A tryptophan on one of the target's helices is the landmark of this binding site, with nonpolar patches and charged side chains around it. The target is a hydrogenase maturation protease from unclassified Elusimicrobiota, and the binder is a helical miniprotein of 80 residues.

Target sequence: MAGAKTLLLGLGNTILCDDAAGIMVAREIGRLLDGGSIDCMEASCAGWRLVDILSGYEKAVIIDAIVGSGAQPGECCRVIDKCGAARSLRLCSSHGMGMDEAIALARSSGRPMPEHISVYAVEVVNPYEFGEAITPEVAVRIPAIARQIIDEEKLLS

Starting binder: SLSEKIVESLLPEILAKIDKAVKLNPSLQKKRKEWINEAQKMRDFAMKNPEFRELTIREMREYAEMLDMLIEKVEKELAQ

Computed backbone of the complex, before any changes:
Amino acid sequence: MAGAKTLLLGLGNTILCDDAAGIMVAREIGRLLDGGSIDCMEASCAGWRLVDILSGYEKAVIIDAIVGSGAQPGECCRVIDKCGAARSLRLCSSHGMGMDEAIALARSSGRPMPEHISVYAVEVVNPYEFGEAITPEVAVRIPAIARQIIDEEKLLS
Amino acid sequence: SLSEKIVESLLPEILAKIDKAVKLNPSLQKKRKEWINEAQKMRDFAMKNPEFRELTIREMREYAEMLDMLIEKVEKELAQ
């Protein structure tokens, strides 16, 4: 009868090689869900725009690239702790403003935020160089990562 | 207000860096429109939402820094 209003958000920059991995996974999930009730969006900024985008959803599934999490390239894990050592422009900004900080500011400002936010990090090799190509060992994993997230977040029902 | 003036000064700075990057490496021309649009959206959000203006100013500065890093990389490649 009633369904949860869910946002699927891929974070990244398509001109920074592996930095687009989160966007690529989100696009693959969108293709697999084909016309479901889940809104699919992409963004390159994780601060102010994240707050604006998240408002109005009950659940959000956010996918981003990470380097140095300890995982192998192409592995994907749900992020359950603050990650100050991660080398992602959106999860942990080098200038001290990250996703957690933006969400906290939104809540203190009275903006509605989702009750359930899941963040997935895809370990990548090269999100630093300008280019549109994804490292092959990461690219080959994208379909499997998409199915993993669909299963863990129960997005197909 | 001072924060509004900062936002308004950051946009032209970012646009100038975009133009410089594309001039140095014409293959980036295909991204020029996207980058300008993103910078304009950051400015618009900051102007419309005072409570997030300082956050957005920081993100606009980070955007400018990313462009500076790109320009530096392209300049080093040209100098060989």

Every structure and outcome described here is computed, and none is measured.

The binder's second and third helices meet the target's tryptophan, Trp48, and reach out to the target's Leu105 and Arg111 in one direction and Ile15 and Phe130 in the other. Each candidate is made from the baseline, the best design so far, and compared with it. Edits are always to the binder.

## Candidate 1: Phe52 and Leu55

On the binder's third helix, Phe52 rests against the target's Val51, Leu105, Ala106 and Arg111, and Leu55 against its Met97 and Leu105. What follows from changing Phe52 to Asp and Leu55 to Met?

Result: The pair is predicted to weaken binding greatly and is dropped. No reliable bound arrangement emerges. Putting a small charged group where a ring covered nonpolar surface is the likely cost, though the two edits are not separated.

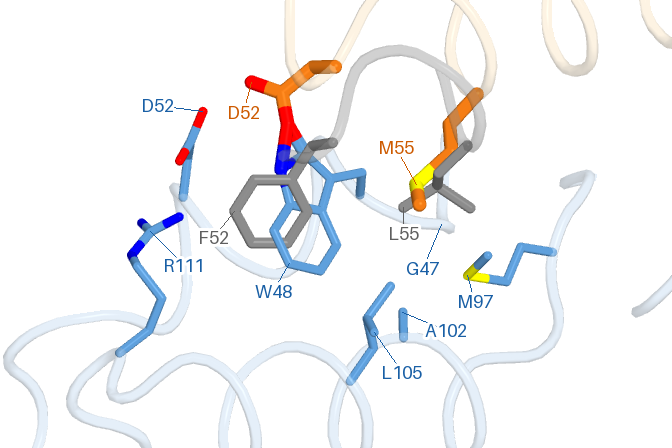
Phe52 to Asp and Leu55 to Met near the target's Trp48, Leu105 and Arg111, with old side chains gray, new ones orange and target residues blue. The close-ups each come from a single predicted structure, whose polar contacts are dashed; some don't hold up in repeat predictions, and the text doesn't count them.

## Candidate 2: Glu51 and Glu62

The binder's Glu51 forms a salt bridge with the target's Arg111, while Glu62, further along the third helix, lies against the target's His95. How does the design respond to reversing both charges, Glu51 to Lys and Glu62 to Arg?

Result: It scores below the baseline, which stays. The binder's placement becomes uncertain. Lys51 might repel the target's Arg111, but either edit could be responsible.

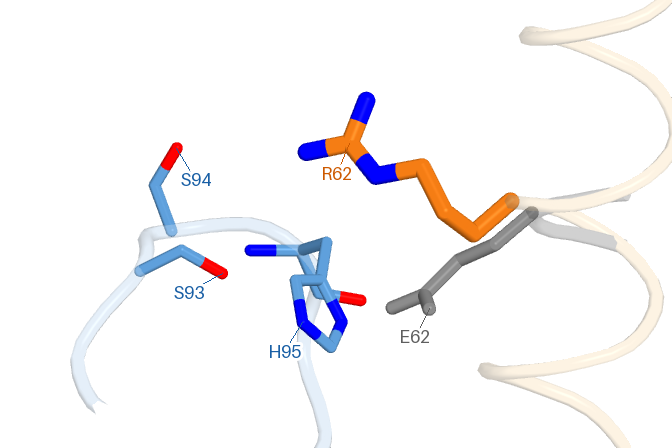
Glu62 to Arg beside the target's Ser93, Ser94 and His95.

## Candidate 3: Leu55

The binder's Leu55 touches the target's nonpolar Met97 and Leu105. What does an aromatic ring do here, with Leu55 to Phe?

Result: Predicted binding is about unchanged, and leucine stays. The ring keeps both neighbors and also reaches the target's Gly47 and Ala102. There seems to be room for it, but wider contact does not automatically make a better design.

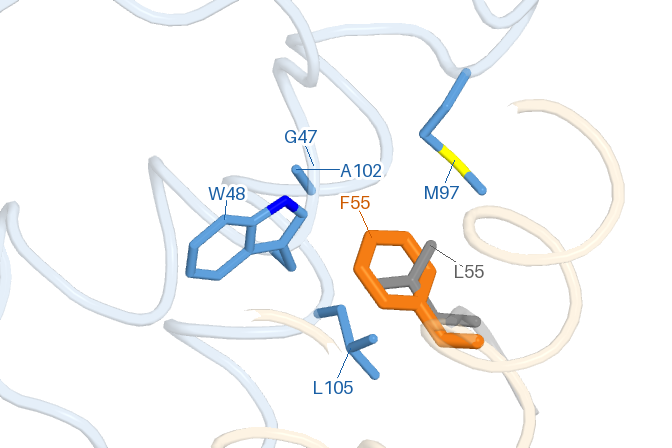
Leu55 to Phe among the target's Gly47, Met97, Ala102 and Leu105.

## Candidate 4: Lys41 and Glu65

Lys41, on the binder's second helix, sits near another positive charge, the target's Arg49. Glu65, on the third helix, has no lasting contact with the target. What happens with Lys41 to Phe and Glu65 to Pro?

Result: These edits are expected to reduce affinity sharply, and neither is kept. The complex is no longer modelled with confidence. Proline lacks the backbone hydrogen that a helix uses for bonding, so damage to the third helix may outweigh any relief of repulsion. The phenylalanine's own effect is unknown.

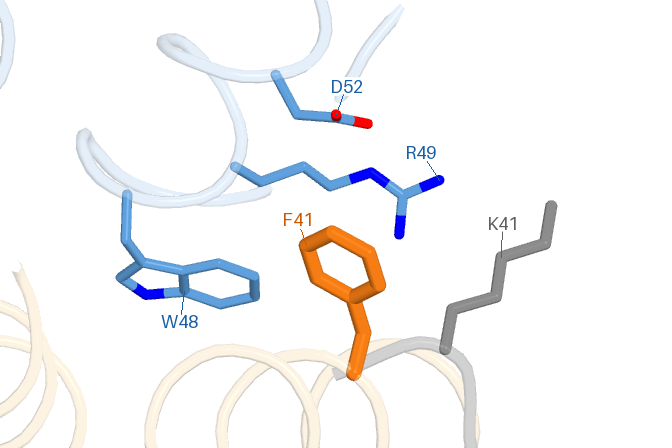
Lys41 to Phe near the target's Trp48, Arg49 and Asp52.

## Candidate 5: Met42 and Leu55

Met42, on the binder's second helix, leans on the target's Trp48, and Leu55 meets the target's Met97 and Leu105. How do Met42 to Ile and Leu55 to Trp fare together?

Result: The candidate scores below the baseline and is set aside, with no dependable picture of its contacts. Isoleucine branches near the backbone and may fit the target's ring less well than flexible methionine, or tryptophan may be too bulky at position 55.

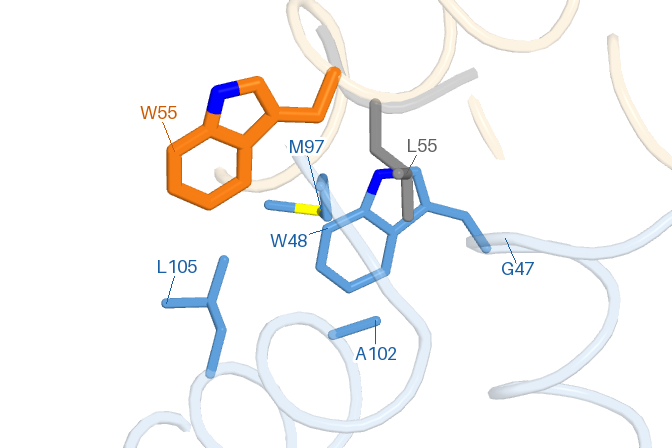
Leu55 to Trp with the target's Trp48, Met97 and Leu105.

## Candidate 6: Leu55 and Arg58

One helical turn from the binder's Leu55, which contacts the target's Met97 and Leu105, Arg58 makes a salt bridge to the target's Glu101. What is the effect of Leu55 to Phe with Arg58 to Trp?

Result: The combination is predicted to weaken binding, so the baseline holds. No clear docking position is found. Since Phe55 alone is neutral, suspicion falls on Trp58, which adds bulk and cannot pair with the target's negative charge.

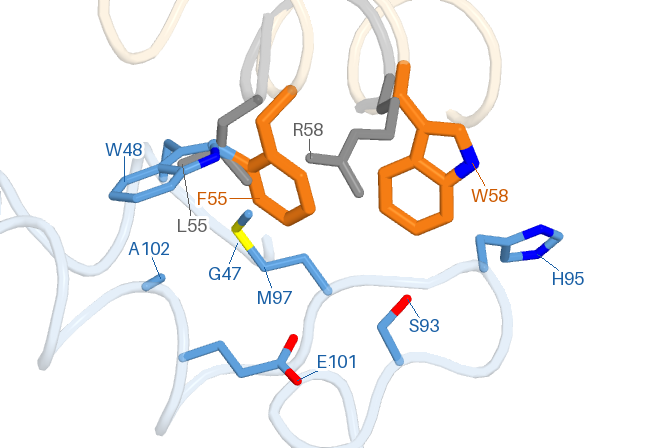
Leu55 to Phe and Arg58 to Trp near the target's His95, Met97 and Glu101.

## Candidate 7: Leu55 and Met69

The binder's Leu55 still lies on the target's Met97 and Leu105, while Met69, later in the same helix, has no consistent target partner. What comes of Leu55 to Met and Met69 to Lys?

Result: The pair is expected to enhance affinity, and both edits enter the baseline. Met55 contacts the target's Gly47, Trp48 and Met97, and Lys69 just grazes its Phe130. A flexible chain may settle more easily beside Trp48, and lysine may suit a largely exposed position, but neither edit can be credited alone.

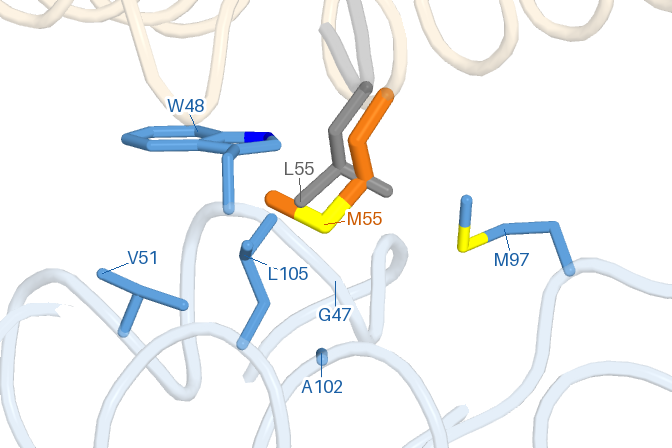
Leu55 to Met beside the target's Gly47, Trp48 and Met97.

## Candidate 8: Ala16

Ala16 is on the binder's first helix and makes no regular contact with the target. How does Ala16 to Glu compare?

Result: It scores about level with the baseline and is not adopted. The glutamate also stays clear of the target, which probably explains why the added charge matters little.

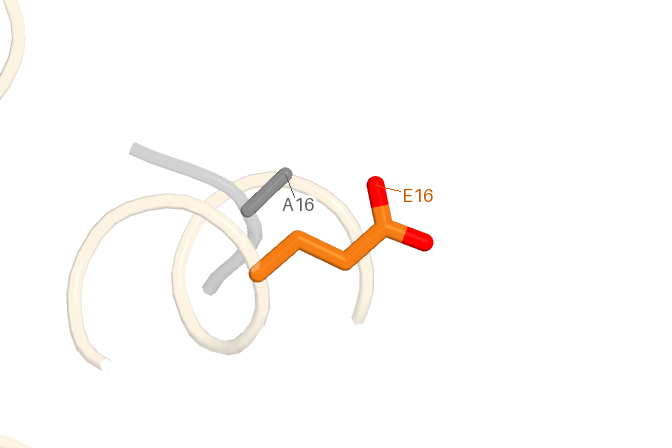
Ala16 to Glu, with no target residue near enough to draw.

## Candidate 9: Glu51

In the current baseline, the binder's Glu51 only brushes the target's Leu105 and Ser109. What does Glu51 to Arg do?

Result: This single edit is predicted to weaken binding severely and is discarded. The binder has no trustworthy placement, and the faint original contacts do not explain so large a loss. Repulsion from the target's nearby Arg111 is plausible, and would also fit the lysine in candidate 2.

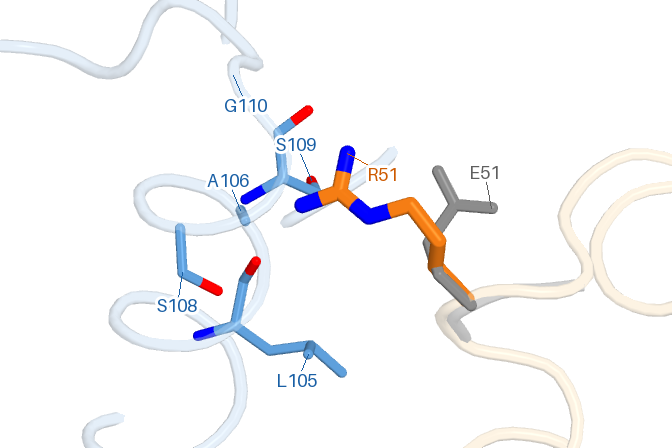
Glu51 to Arg, laid onto the earlier design's pose, near the target's Leu105, Ala106 and Ser109.

## Candidate 10: Lys73

Late in the binder's third helix, Lys73 lies against the target's Phe130. Does Lys73 to Tyr change the outlook?

Result: The edit is predicted to strengthen binding and is carried forward. Tyr73 meets the same phenylalanine, and an aromatic ring probably makes a better partner for it than a flexible, charged chain. Elsewhere, the binder's Phe52 gains contact with the target's Ser109, and the binder's Tyr63 with the target's Cys45.

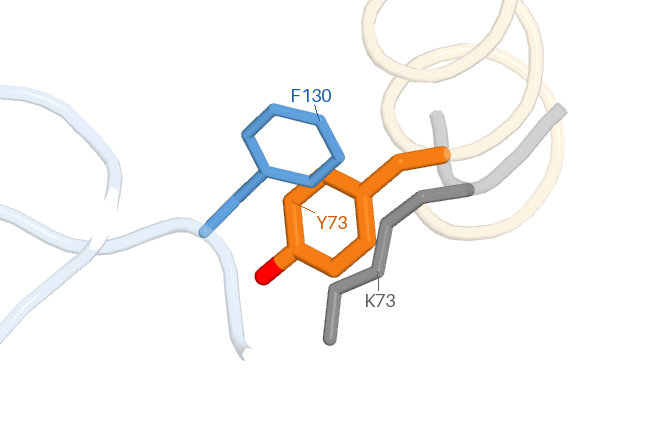
Lys73 to Tyr next to the target's Phe130.

## Candidate 11: Met55 and Met66

The binder's Met55 now sits among the target's Gly47, Trp48, Met97 and Ala102, while Met66 skims the target's Asn13, Ile15 and Phe130. Where do Met55 to Phe and Met66 to Leu leave the design?

Result: It scores below the baseline, and both methionines stay. Phe55 retains only the target's Met97, while Leu66 settles on its Leu16 and Phe130. Contacts also move elsewhere: the binder's Lys31 pairs with the target's Glu132, and Glu38 trades its hydrogen bond to the target's Ser44 for contact with Trp48. Poorer packing at position 55 may be the cost, although the edits are not tested apart here.

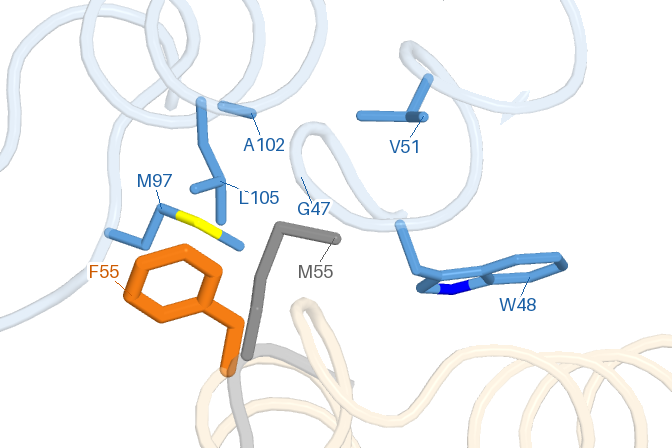
Met55 to Phe with the target's Gly47, Trp48, Met97 and Ala102.

## Candidate 12: Asp19

Asp19, on the binder's first helix, has no stable partner on the target. What does lengthening it, Asp19 to Glu, bring?

Result: Expected affinity stays much the same, as does the baseline. Glu19 keeps the charge and remains outside the interface. The binder's Phe52 loses touch with the target's Ser109, apparently at little cost.

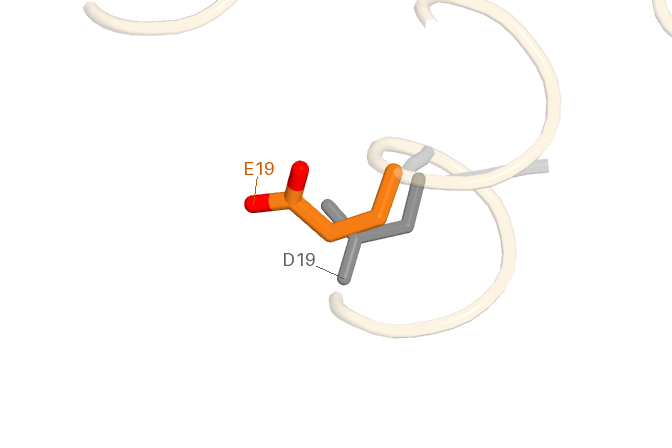
Asp19 to Glu, with no target residue within drawing range.

## Candidate 13: Glu38 and Met55

Glu38, on the binder's second helix, hydrogen bonds to the target's Ser44, and Met55 contacts the target's Gly47, Trp48, Met97 and Ala102. What happens with Glu38 to Gln and Met55 to Pro?

Result: The candidate scores roughly even with the baseline and is not taken up. Gln38 scarcely reaches Ser44, Pro55 touches Trp48, and the binder shifts. Its Lys41 and Met42 leave the target's Trp48, its Met42 and Phe45 meet the target's Arg49, and its Lys31 pairs with the target's Glu132. These new contacts may offset the losses, and proline may be easier to accommodate this early in a helix.

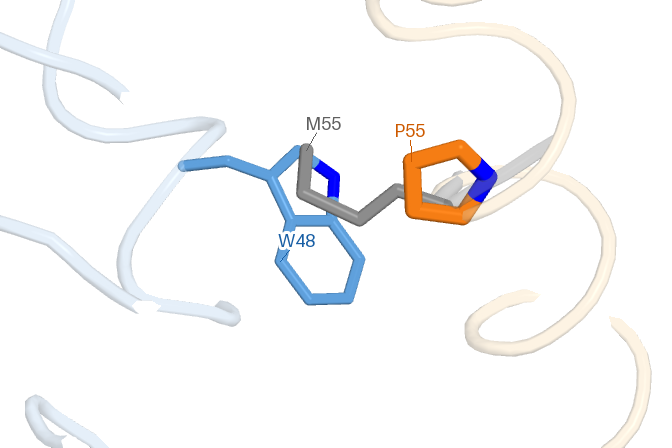
Met55 to Pro beside the target's Trp48, with the old binder laid onto the new pose.

## Candidate 14: Phe45

Phe45, on the binder's second helix, covers the target's Trp48, Val51 and Asp52. How does a larger ring fare, with Phe45 to Trp?

Result: The edit is expected to reduce affinity, so phenylalanine remains. Trp45 keeps those partners and adds the target's Arg111. However, the binder's Met55 loses the target's Trp48, Phe52 loses Ser109, and Glu38 gives up its bond to Ser44 while moving against Trp48. The extra bulk seems to disturb the neighboring fit.

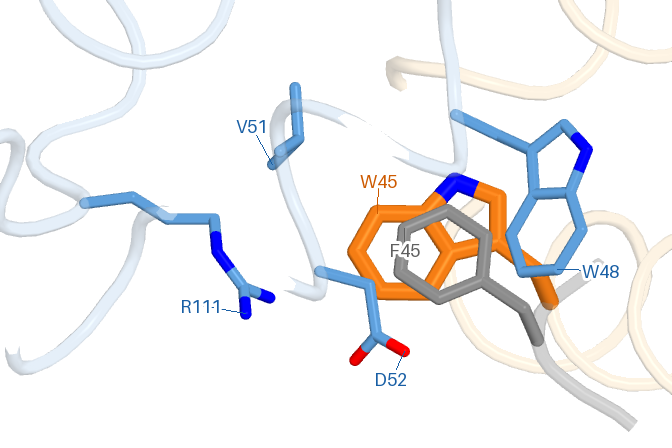
Phe45 to Trp against the target's Trp48, Val51, Asp52 and Arg111.

## Candidate 15: Met55 and Glu59

The binder's Glu59 nestles against the target's Gly47 and Trp48 and hydrogen bonds to their backbone. One turn away, Met55 touches the same residues plus the target's Met97 and Ala102. What follows from Met55 to Asn and Glu59 to Gln?

Result: The pair scores far below the baseline and is dropped, with no convincing model of the complex. A carboxylate is well suited to backbone NH groups at the start of a helix, and neutral glutamine may be a poor substitute. Polar asparagine in a nonpolar patch could also contribute.

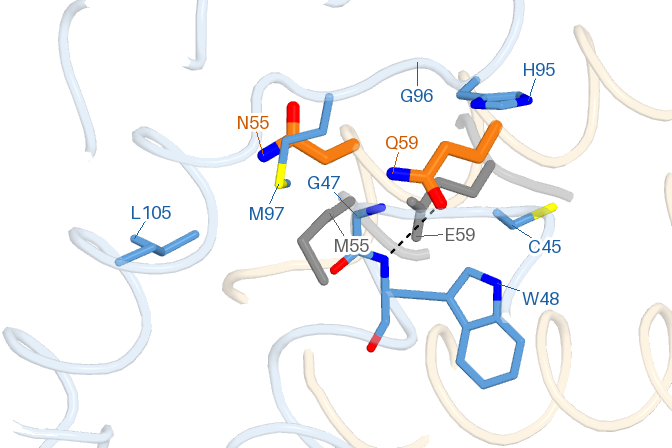
Glu59 to Gln and Met55 to Asn near the target's Gly47, Trp48 and Met97.

## Candidate 16: Met42 and Glu51

The binder's Met42 rests on the target's Cys45 and Trp48, while Glu51 lightly touches the target's Leu105, Ser109 and Arg111. What is the effect of Met42 to Leu with Glu51 to Tyr?

Result: Binding is predicted to weaken greatly, and the baseline stands. Where the binder would sit is unclear. Losing the negative charge near Arg111 and putting a branched chain against Trp48 are both possible causes, in keeping with earlier edits at these positions.

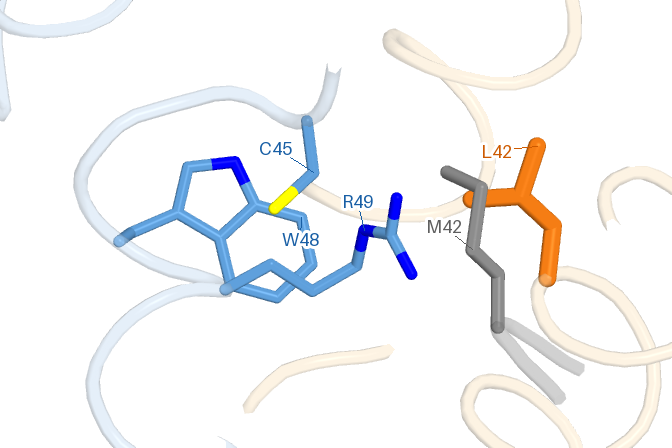
Met42 to Leu beside the target's Cys45, Trp48 and Arg49.

## Candidate 17: Phe52 and Leu70

The binder's Phe52 is surrounded by the target's Val51, Leu105, Ala106, Ser109 and Arg111. Far along the same helix, Leu70 meets the target's Ile15 and Phe130. How do Phe52 to Ile and Leu70 to Val compare?

Result: They are expected to reduce affinity by a wide margin and are not kept. The prediction settles on no firm arrangement. Both replacements are nonpolar but smaller, which suggests that size and shape matter at one or both positions.

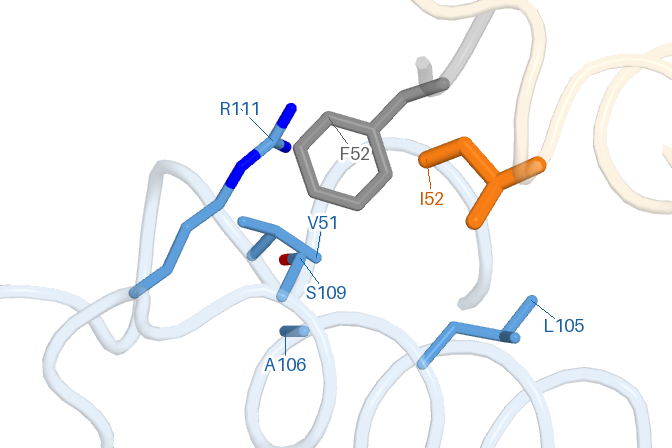
Phe52 to Ile among the target's Val51, Leu105, Ala106 and Arg111.

## Candidate 18: Tyr63 and Met66

On the binder's third helix, Tyr63 contacts the target's Cys45, and Met66 makes only glancing contact with the target's Asn13, Ile15 and Phe130. What comes of Tyr63 to Val and Met66 to Phe?

Result: Together they are predicted to strengthen binding, and both join the baseline. Phe66 sits firmly against the target's Asn13, Ile15, Leu16 and Phe130, while Val63 hardly reaches Cys45. The binder's Glu38 exchanges its bond to the target's Ser44 for a salt bridge with Arg49, and the binder's Lys31 and Phe52 lose the target's Ile15 and Ser109, respectively. The ring plausibly fills space that methionine left loose, though valine's share is unknown.

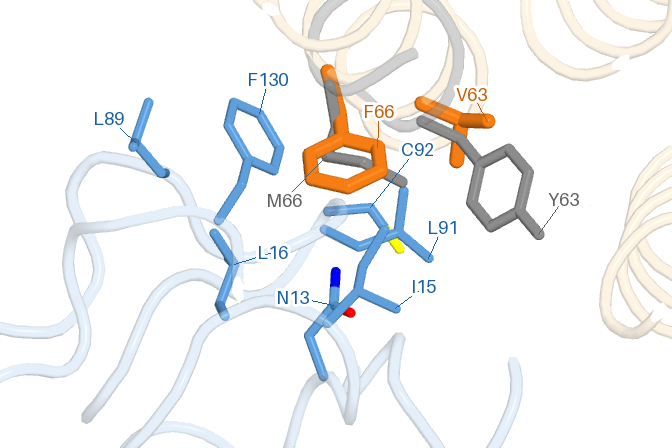
Met66 to Phe and Tyr63 to Val near the target's Asn13, Ile15, Leu16 and Phe130.

## The resulting design

Candidate 18 is the best design overall and scores far above the start. It carries Leu55 to Met, Tyr63 to Val, Met66 to Phe, Met69 to Lys and Lys73 to Tyr.

Final binder: SLSEKIVESLLPEILAKIDKAVKLNPSLQKKRKEWINEAQKMRDFAMKNPEFREMTIREMREVAEFLDKLIEYVEKELAQ

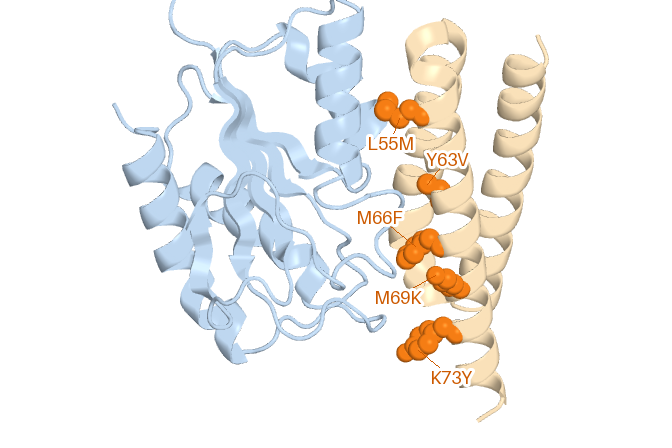
The whole final complex, with the target pale blue, the binder pale orange and the side chains that differ from the start as orange spheres.

## What this target wants

The predictions favor a binder that surrounds the target's Trp48 with well-fitted nonpolar side chains, here Met42, Phe45 and Met55, of which position 55 tolerates some variety. They also favor keeping the binder's Phe52 against the target's Val51, Leu105 and Ala106. At the target's Ile15 and Phe130 loops, they favor aromatic rings at binder positions 66 and 73 flanking Leu70, with the benefit isolated only for Tyr73.

Among polar residues, the favored design keeps Glu59 at the backbone of the target's Gly47 and Trp48, Arg58 opposite the target's Glu101, and Glu51 near the target's Arg111. Much of this evidence comes from paired edits.

The predictions argue most directly against arginine at binder position 51 and tryptophan at 45. More tentatively, they disfavor smaller or charged residues at 52, branched ones at 42, loss of charge at 58 or 59, and proline in the middle of the third helix.